# Mutations in a nanobody directed at a bacterial HicB family protein

Target, a bacterial HicB family protein: MNLTAVYVQDGEWIVAWLAEMPRVHTQGKTIEEARENLRDALELTFATKREESERNLVGKTVLQRETLAVGV

Starting nanobody, numbered sequentially rather than by an antibody scheme: EVQLLESGGGLVQPGGSLRLSCAASGRTSGIKIVAWFRQAPGKERELVSEILPGDIINYADSVKGRFTISRDNSKNTLYLQMNSLKPEDTAVYYCNADAIFGKYAESYWGQGTLVTVSS

All structures and effects on binding described here are computed predictions, not laboratory measurements.

## Step 1: K32F/I33S/D98L/G102H

In the binder's CDR1, Lys32 forms a salt bridge with target Asp10 and rests against target His25, while Ile33 contacts target Arg23 and His25. In CDR3, Asp98 pairs with target Arg23, and Gly102 makes a backbone hydrogen bond to target Gln27.

Replacing all four puts the variant far behind the starting design in the prediction, so the latter remains the incumbent. The model finds no reliable binding position. Losing the charge pairs is a plausible cause, although no single mutation can be blamed.

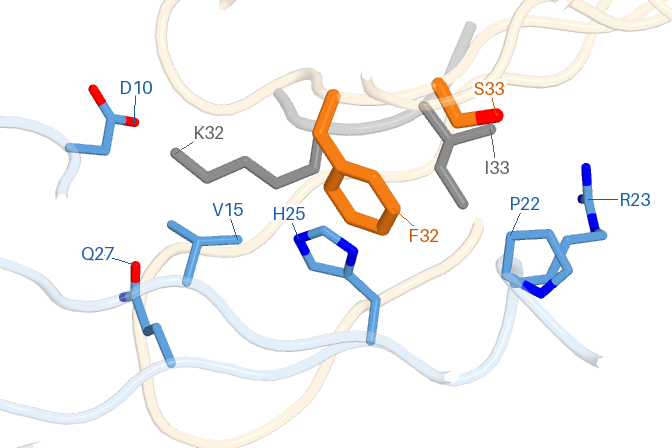
K32F/I33S near target Asp10, Arg23 and His25, with old side chains in gray, new ones in orange and target residues in blue. In every panel, a dashed line is a polar contact in that particular model; the description keeps to bonds found in a majority of the models.

## Step 2: S107D

Binder Ser107, a CDR3 residue without a stable target contact, becomes aspartate. The variant comes out about level in the prediction and is not kept. Asp107 also finds no steady partner, which probably explains why its charge matters little.

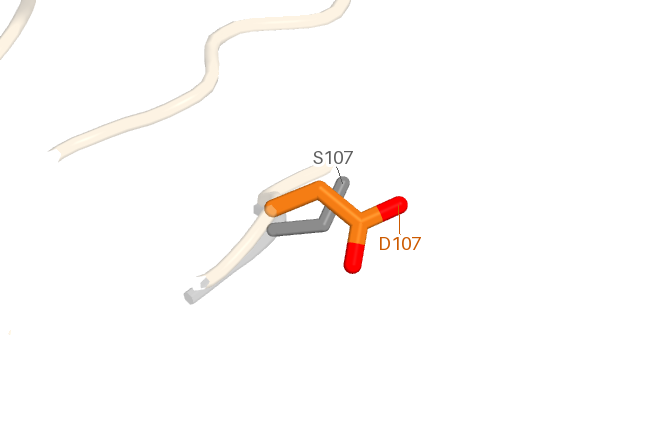
S107D, with no target residue close enough to be drawn.

## Step 3: P53V

Valine replaces Pro53 in CDR2, where the proline ring lies against target Trp17 and Pro22. The prediction is essentially unchanged, and proline stays. Val53 retains only the Trp17 contact, suggesting that this position need not reach Pro22.

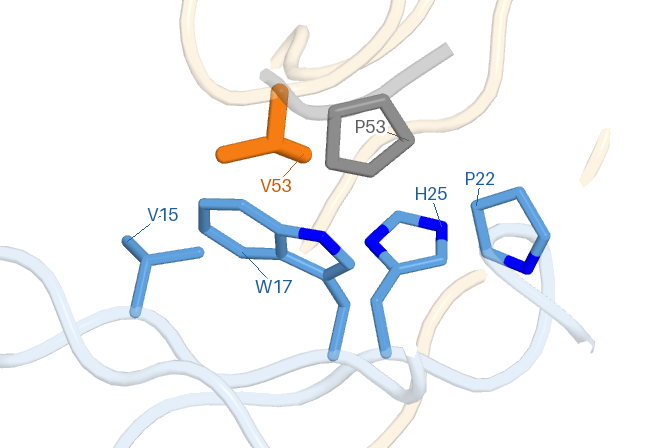
P53V beside target Trp17 and Pro22.

## Step 4: I56V

This mutation removes one carbon from Ile56, a CDR2 residue that does not consistently touch the target. Variant and incumbent are roughly tied in the prediction, so the incumbent stands. Valine likewise makes no lasting contact, and the interface presumably has little to gain or lose.

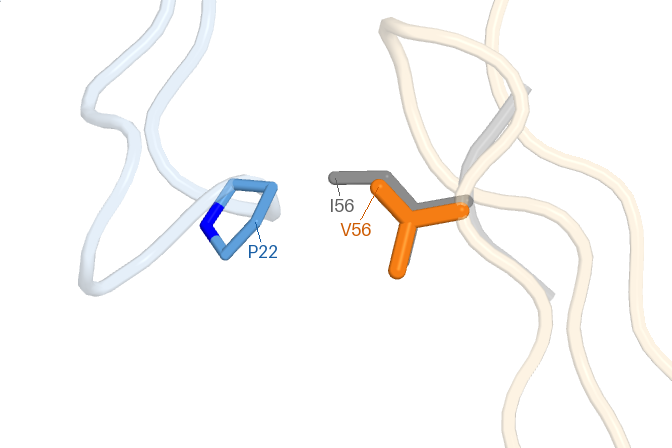
I56V with target Pro22.

## Step 5: L52F/G54D/F101L/Y104N

In CDR2, Leu52 contacts target Pro22 and Gly54 grazes target Trp17. In CDR3, Phe101 brushes target Gln27 and Tyr104 leans on target Leu44.

With all four replaced, the design comes out behind in the prediction and is dropped. Phe52 and Asp54 keep their predecessors' contacts, but Leu101 and Asn104 have no steady partner, and binder Lys103 stops packing against target Asp40. A looser CDR3 may be responsible, though the effects cannot be separated.

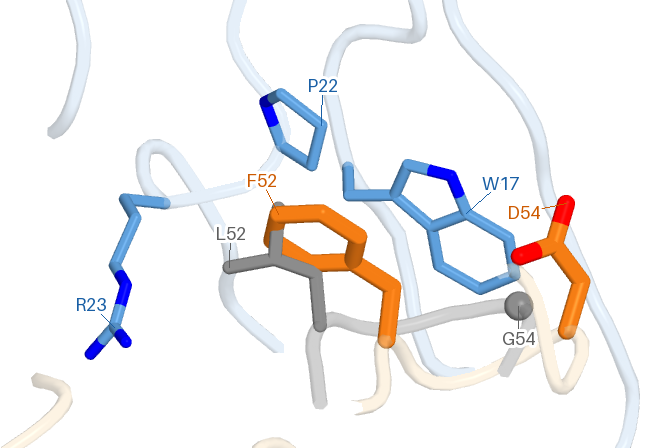
L52F/G54D near target Trp17, Pro22 and Arg23.

## Step 6: I100L

Ile100 in CDR3 lies along a target strand, against His25, Thr26 and Gln27. It is exchanged for its isomer, leucine.

The variant comes out ahead in the prediction and becomes the incumbent. Leu100 touches the same residues, while packing is lost between binder Lys103 and target Asp40 and between binder Ala105 and target His25. The contacts alone do not explain the gain. Leucine branches farther from the backbone and may therefore fit the strand's surface more comfortably.

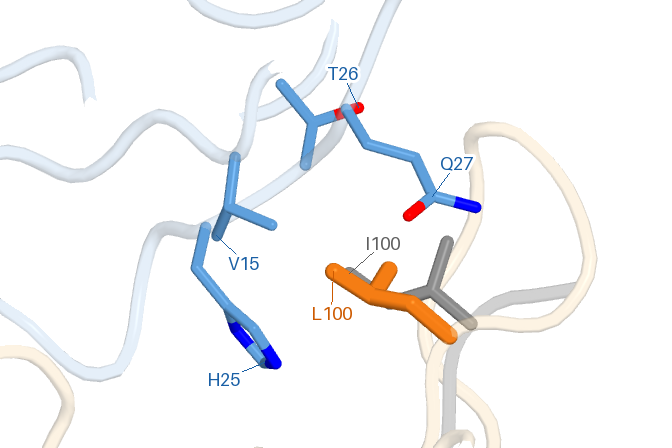
I100L against target Val15, His25, Thr26 and Gln27.

## Step 7: L100Y

Tyrosine replaces binder Leu100 where it meets target His25, Thr26 and Gln27. This design falls far behind in the prediction, and leucine is retained. No dependable complex emerges, so the reason is an inference: the site may not accommodate a large, rigid ring with a polar tip.

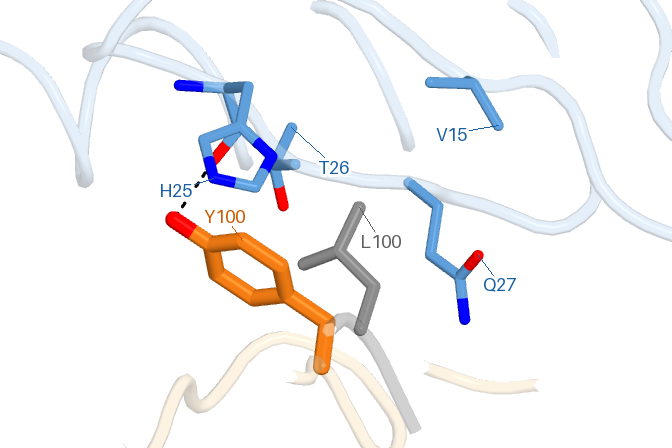
L100Y with target Val15, His25, Thr26 and Gln27.

## Step 8: P53G/D98G/L100H/F101L

In the incumbent, Pro53 contacts target Trp17 and Pro22, and Asp98 pairs with target Arg23 while touching target His25. Binder Leu100 covers the target strand from His25 to Gln27, and binder Phe101 skims target Trp13 and Gln27.

The prediction places the combined variant far behind, and it is discarded. Its position on the target is uncertain. A polar ring in place of Leu100 is a reasonable suspect, but the new glycines could also loosen the loops.

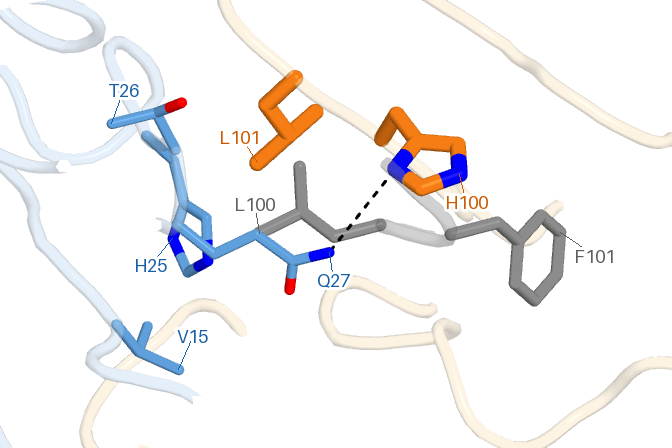
L100H/F101L near target His25, Thr26 and Gln27.

## Step 9: G54Y

Gly54 in CDR2, only just in contact with target Trp17, becomes tyrosine. The variant comes out behind in the prediction and is not carried forward.

Tyr54 reaches target Val8, binder Asn96 gains a hydrogen bond to target Arg23, and binder Ala105 returns to target His25. However, binder Pro53 leaves target Pro22. The bulky ring may shift CDR2 at a cost that the added contacts do not repay.

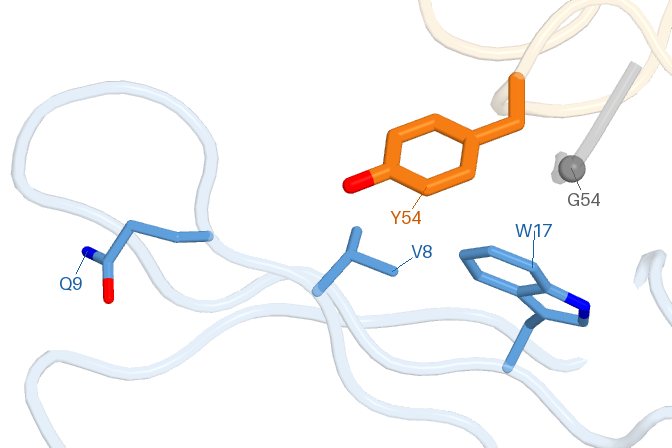
G54Y near target Val8, Gln9 and Trp17.

## Step 10: F101M

Flexible methionine replaces Phe101 in CDR3, which has only glancing contact with target Trp13 and Gln27. Neither design leads in the prediction, and the incumbent stays. Met101 has no stable contact, implying that the ring contributes little.

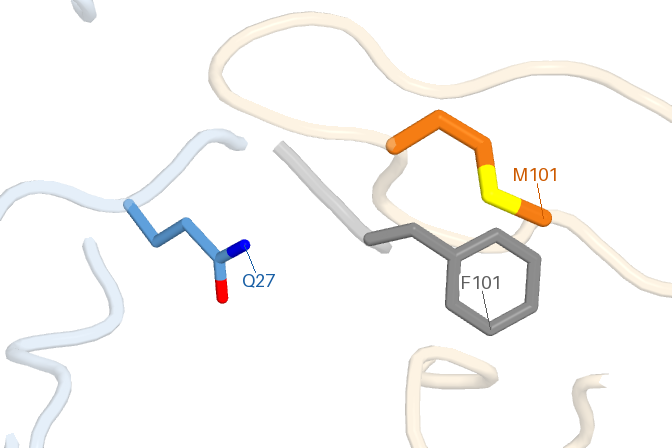
F101M beside target Gln27.

## Step 11: E106F

Glu106 in CDR3 has no persistent target contact, and its acidic side chain is exchanged for an aromatic one. In the prediction the variant comes out ahead, giving an incumbent with I100L/E106F.

Phe106 has no persistent contact either, and binder Tyr104 loses its packing against target Leu44, so the contacts leave the gain unexplained. An indirect effect on loop shape or charge is possible.

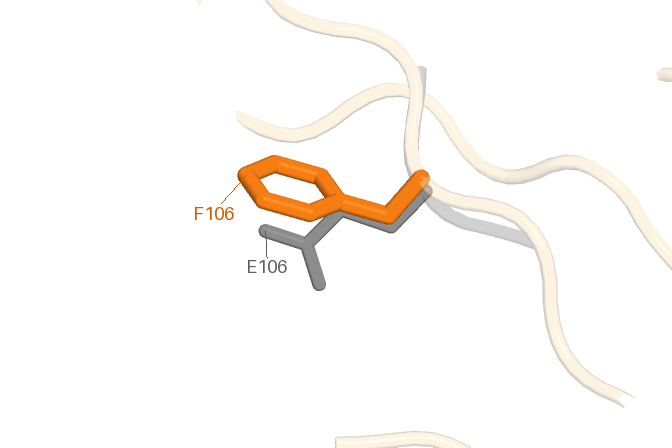
E106F, with no target residue near enough to appear.

## Step 12: L52I

Leu52 in CDR2, which rests on target Pro22, becomes isoleucine. The result is a near tie in the prediction, and leucine remains. Ile52 still meets Pro22, while binder Pro53 loses that contact and binder Asn96 gains a hydrogen bond to target Arg23. Either aliphatic isomer seems adequate against the nonpolar proline ring.

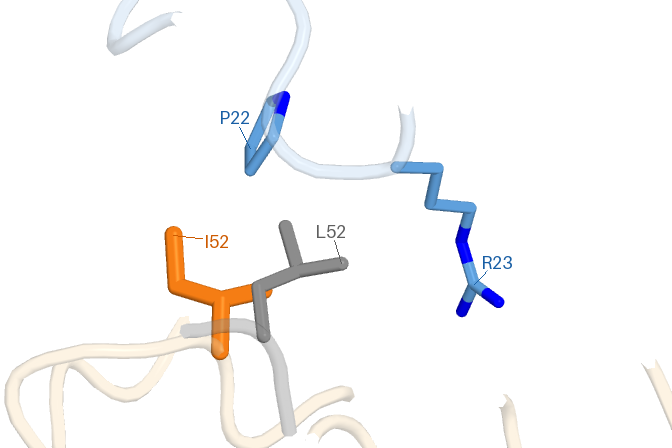
L52I beside target Pro22 and Arg23.

## Step 13: L100R

Arginine takes the place of binder Leu100, which contacts target His25, Thr26 and Gln27. The variant ends up far behind in the prediction and is set aside. The model cannot place it with confidence. Burying a long, charged side chain here is probably costly, and together with L100Y this suggests a preference for a compact, nonpolar residue.

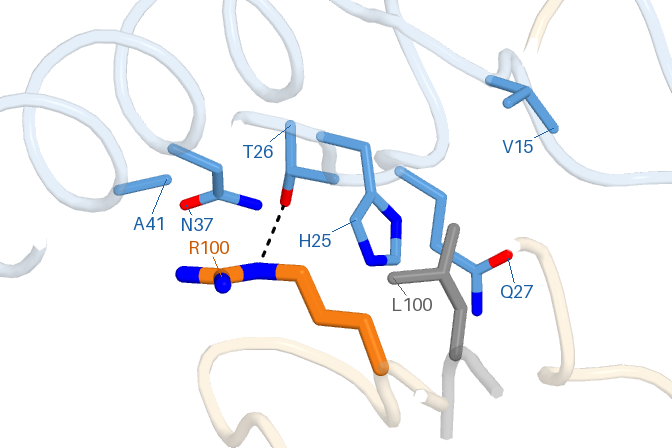
L100R with target His25, Thr26, Gln27 and Asn37.

## Step 14: P53S/F101R/K103P/S107D

Pro53 in CDR2 contacts target Trp17 and Pro22. In CDR3, Phe101 brushes target Gln27, Lys103 makes a backbone hydrogen bond to target Thr26 and lies against the target's helical Asn37, and Ser107 has no steady partner.

Together the mutations come out ahead in the prediction, and all four enter the incumbent. Ser53 keeps the Trp17 contact, Arg101 only grazes Gln27, Pro103 preserves both interactions of the lysine, and Asp107 remains unpaired. Binder Asn96 now hydrogen-bonds to target Arg23, while binder Asp98 trades its salt bridge with Arg23 for a hydrogen bond and packing with target His25.

Proline may stiffen CDR3 while still accepting a hydrogen bond through its carbonyl. No mutation can be credited individually, however, and S107D alone makes little difference in step 2.

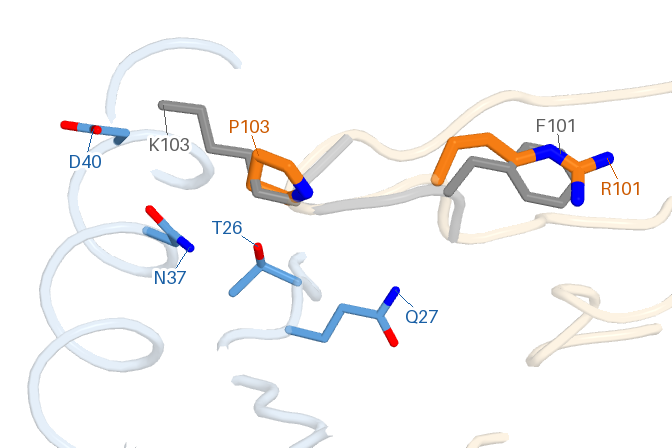
K103P/F101R near target Thr26, Gln27, Asn37 and Asp40.

## Step 15: S53W/N96Q/L100S/R101H

This step alters binder Ser53, which touches target Trp17, and three CDR3 residues. Of these, Asn96 hydrogen-bonds to target Arg23, Leu100 lies along target His25 to Gln27, and Arg101 skims target Gln27.

The variant trails far behind in the prediction, leaving the incumbent in place. It adopts no well-defined binding position. Serine removes most of the nonpolar surface at position 100, a likely cost, although crowding by the new tryptophan or the other mutations may contribute.

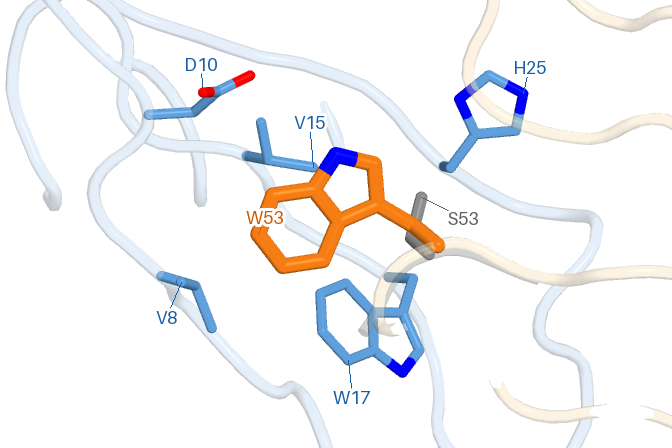
S53W near target Val8, Asp10, Val15, Trp17 and His25.

## Step 16: I33R

Ile33 in CDR1, which sits against target Arg23 and His25, becomes arginine. The design comes out far behind in the prediction, and isoleucine is kept.

Arg33 still touches target Arg23, bringing two positive charges together. Binder Glu50 loses its salt bridge to Arg23, and target His25 loses both its packing with binder Lys32 and its hydrogen bond with binder Asp98. New salt bridges from binder Asp98 and Asp107 to Arg23 do not make up the difference. Repulsion and added bulk probably disturb the middle of the interface.

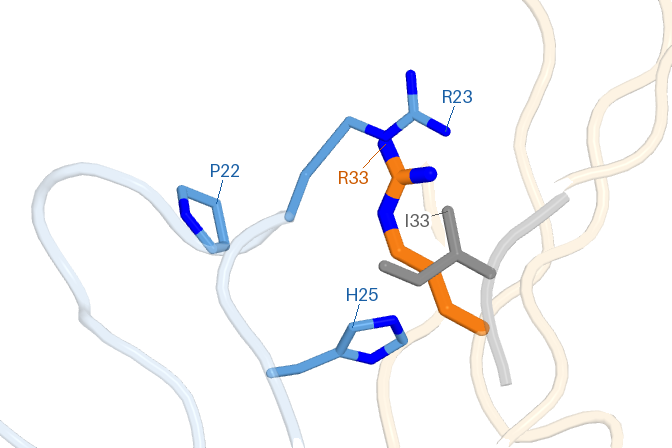
I33R beside target Pro22, Arg23 and His25.

## Step 17: I33Y/E50D/G102R/P103T

Binder Ile33 contacts target Arg23 and His25, and Glu50 in CDR2 pairs with the same arginine. In CDR3, Gly102 and Pro103 make backbone hydrogen bonds to target Gln27 and Thr26, respectively, with Pro103 also touching target Asn37.

Changing all four leaves the design far behind in the prediction, and none is retained. No convincing arrangement of the complex is found. Added bulk at 33 and 102, a shorter acid at 50 and a freer backbone at 103 could each play a part.

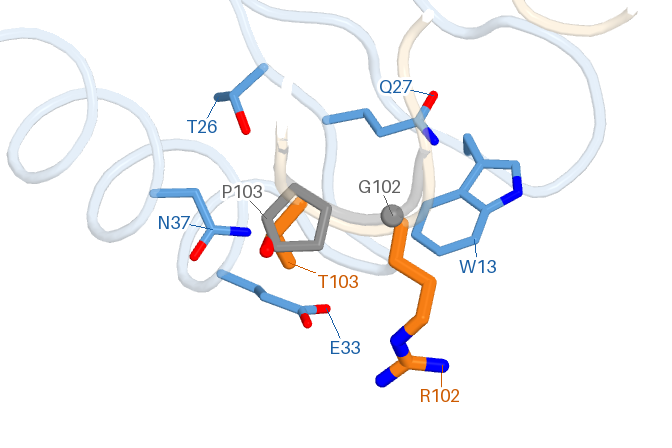
P103T/G102R near target Trp13, Thr26, Gln27 and Asn37.

## Step 18: G54A

A methyl group is added at Gly54, the CDR2 residue that lightly touches target Trp17. The variant comes out roughly even in the prediction and is not adopted. Ala54 settles against Trp17, and binder Phe37 gains contact with target Arg23. There appears to be room for a small side chain here, but no evident benefit.

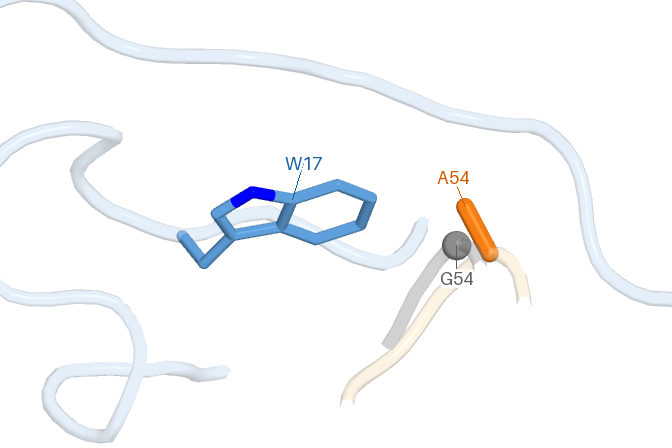
G54A beside target Trp17.

## The resulting design and what the predictions favor

The best design is the incumbent from step 14, carrying P53S/I100L/F101R/K103P/E106F/S107D. It comes out far ahead of the starting nanobody in the prediction, with a confidently modelled interface.

Final sequence: EVQLLESGGGLVQPGGSLRLSCAASGRTSGIKIVAWFRQAPGKERELVSEILSGDIINYADSVKGRFTISRDNSKNTLYLQMNSLKPEDTAVYYCNADALRGPYAFDYWGQGTLVTVSS

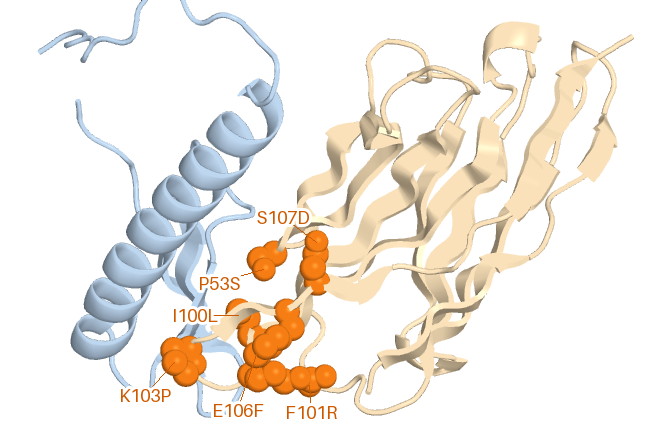
The whole final complex, with the target in pale blue, the binder in pale orange and side chains that differ from the start as orange spheres.

The predictions favor a CDR3 that follows the target strand from His25 to Gln27. Leucine is the best residue tried at binder position 100, and Gly102 and Pro103 supply backbone hydrogen bonds to the strand. Phe106 is also favored despite lacking a steady contact, whereas the evidence for Pro103 comes only from a combination.

Around target Arg23 and His25, the favored binder offers nonpolar Ile33 together with acidic or hydrogen-bonding side chains at Glu50, Asn96 and Asp98. Its positive Lys32 pairs with target Asp10, leucine or isoleucine at 52 covers target Pro22, and small residues at 53 and 54 suit target Trp17. Binder positions 56, 101 and 107 tolerate the single mutations tried.

The clearest things to avoid, according to the predictions, are arginine at 33 beside target Arg23, a bulky aromatic or long charged residue at 100, and a large ring at 54.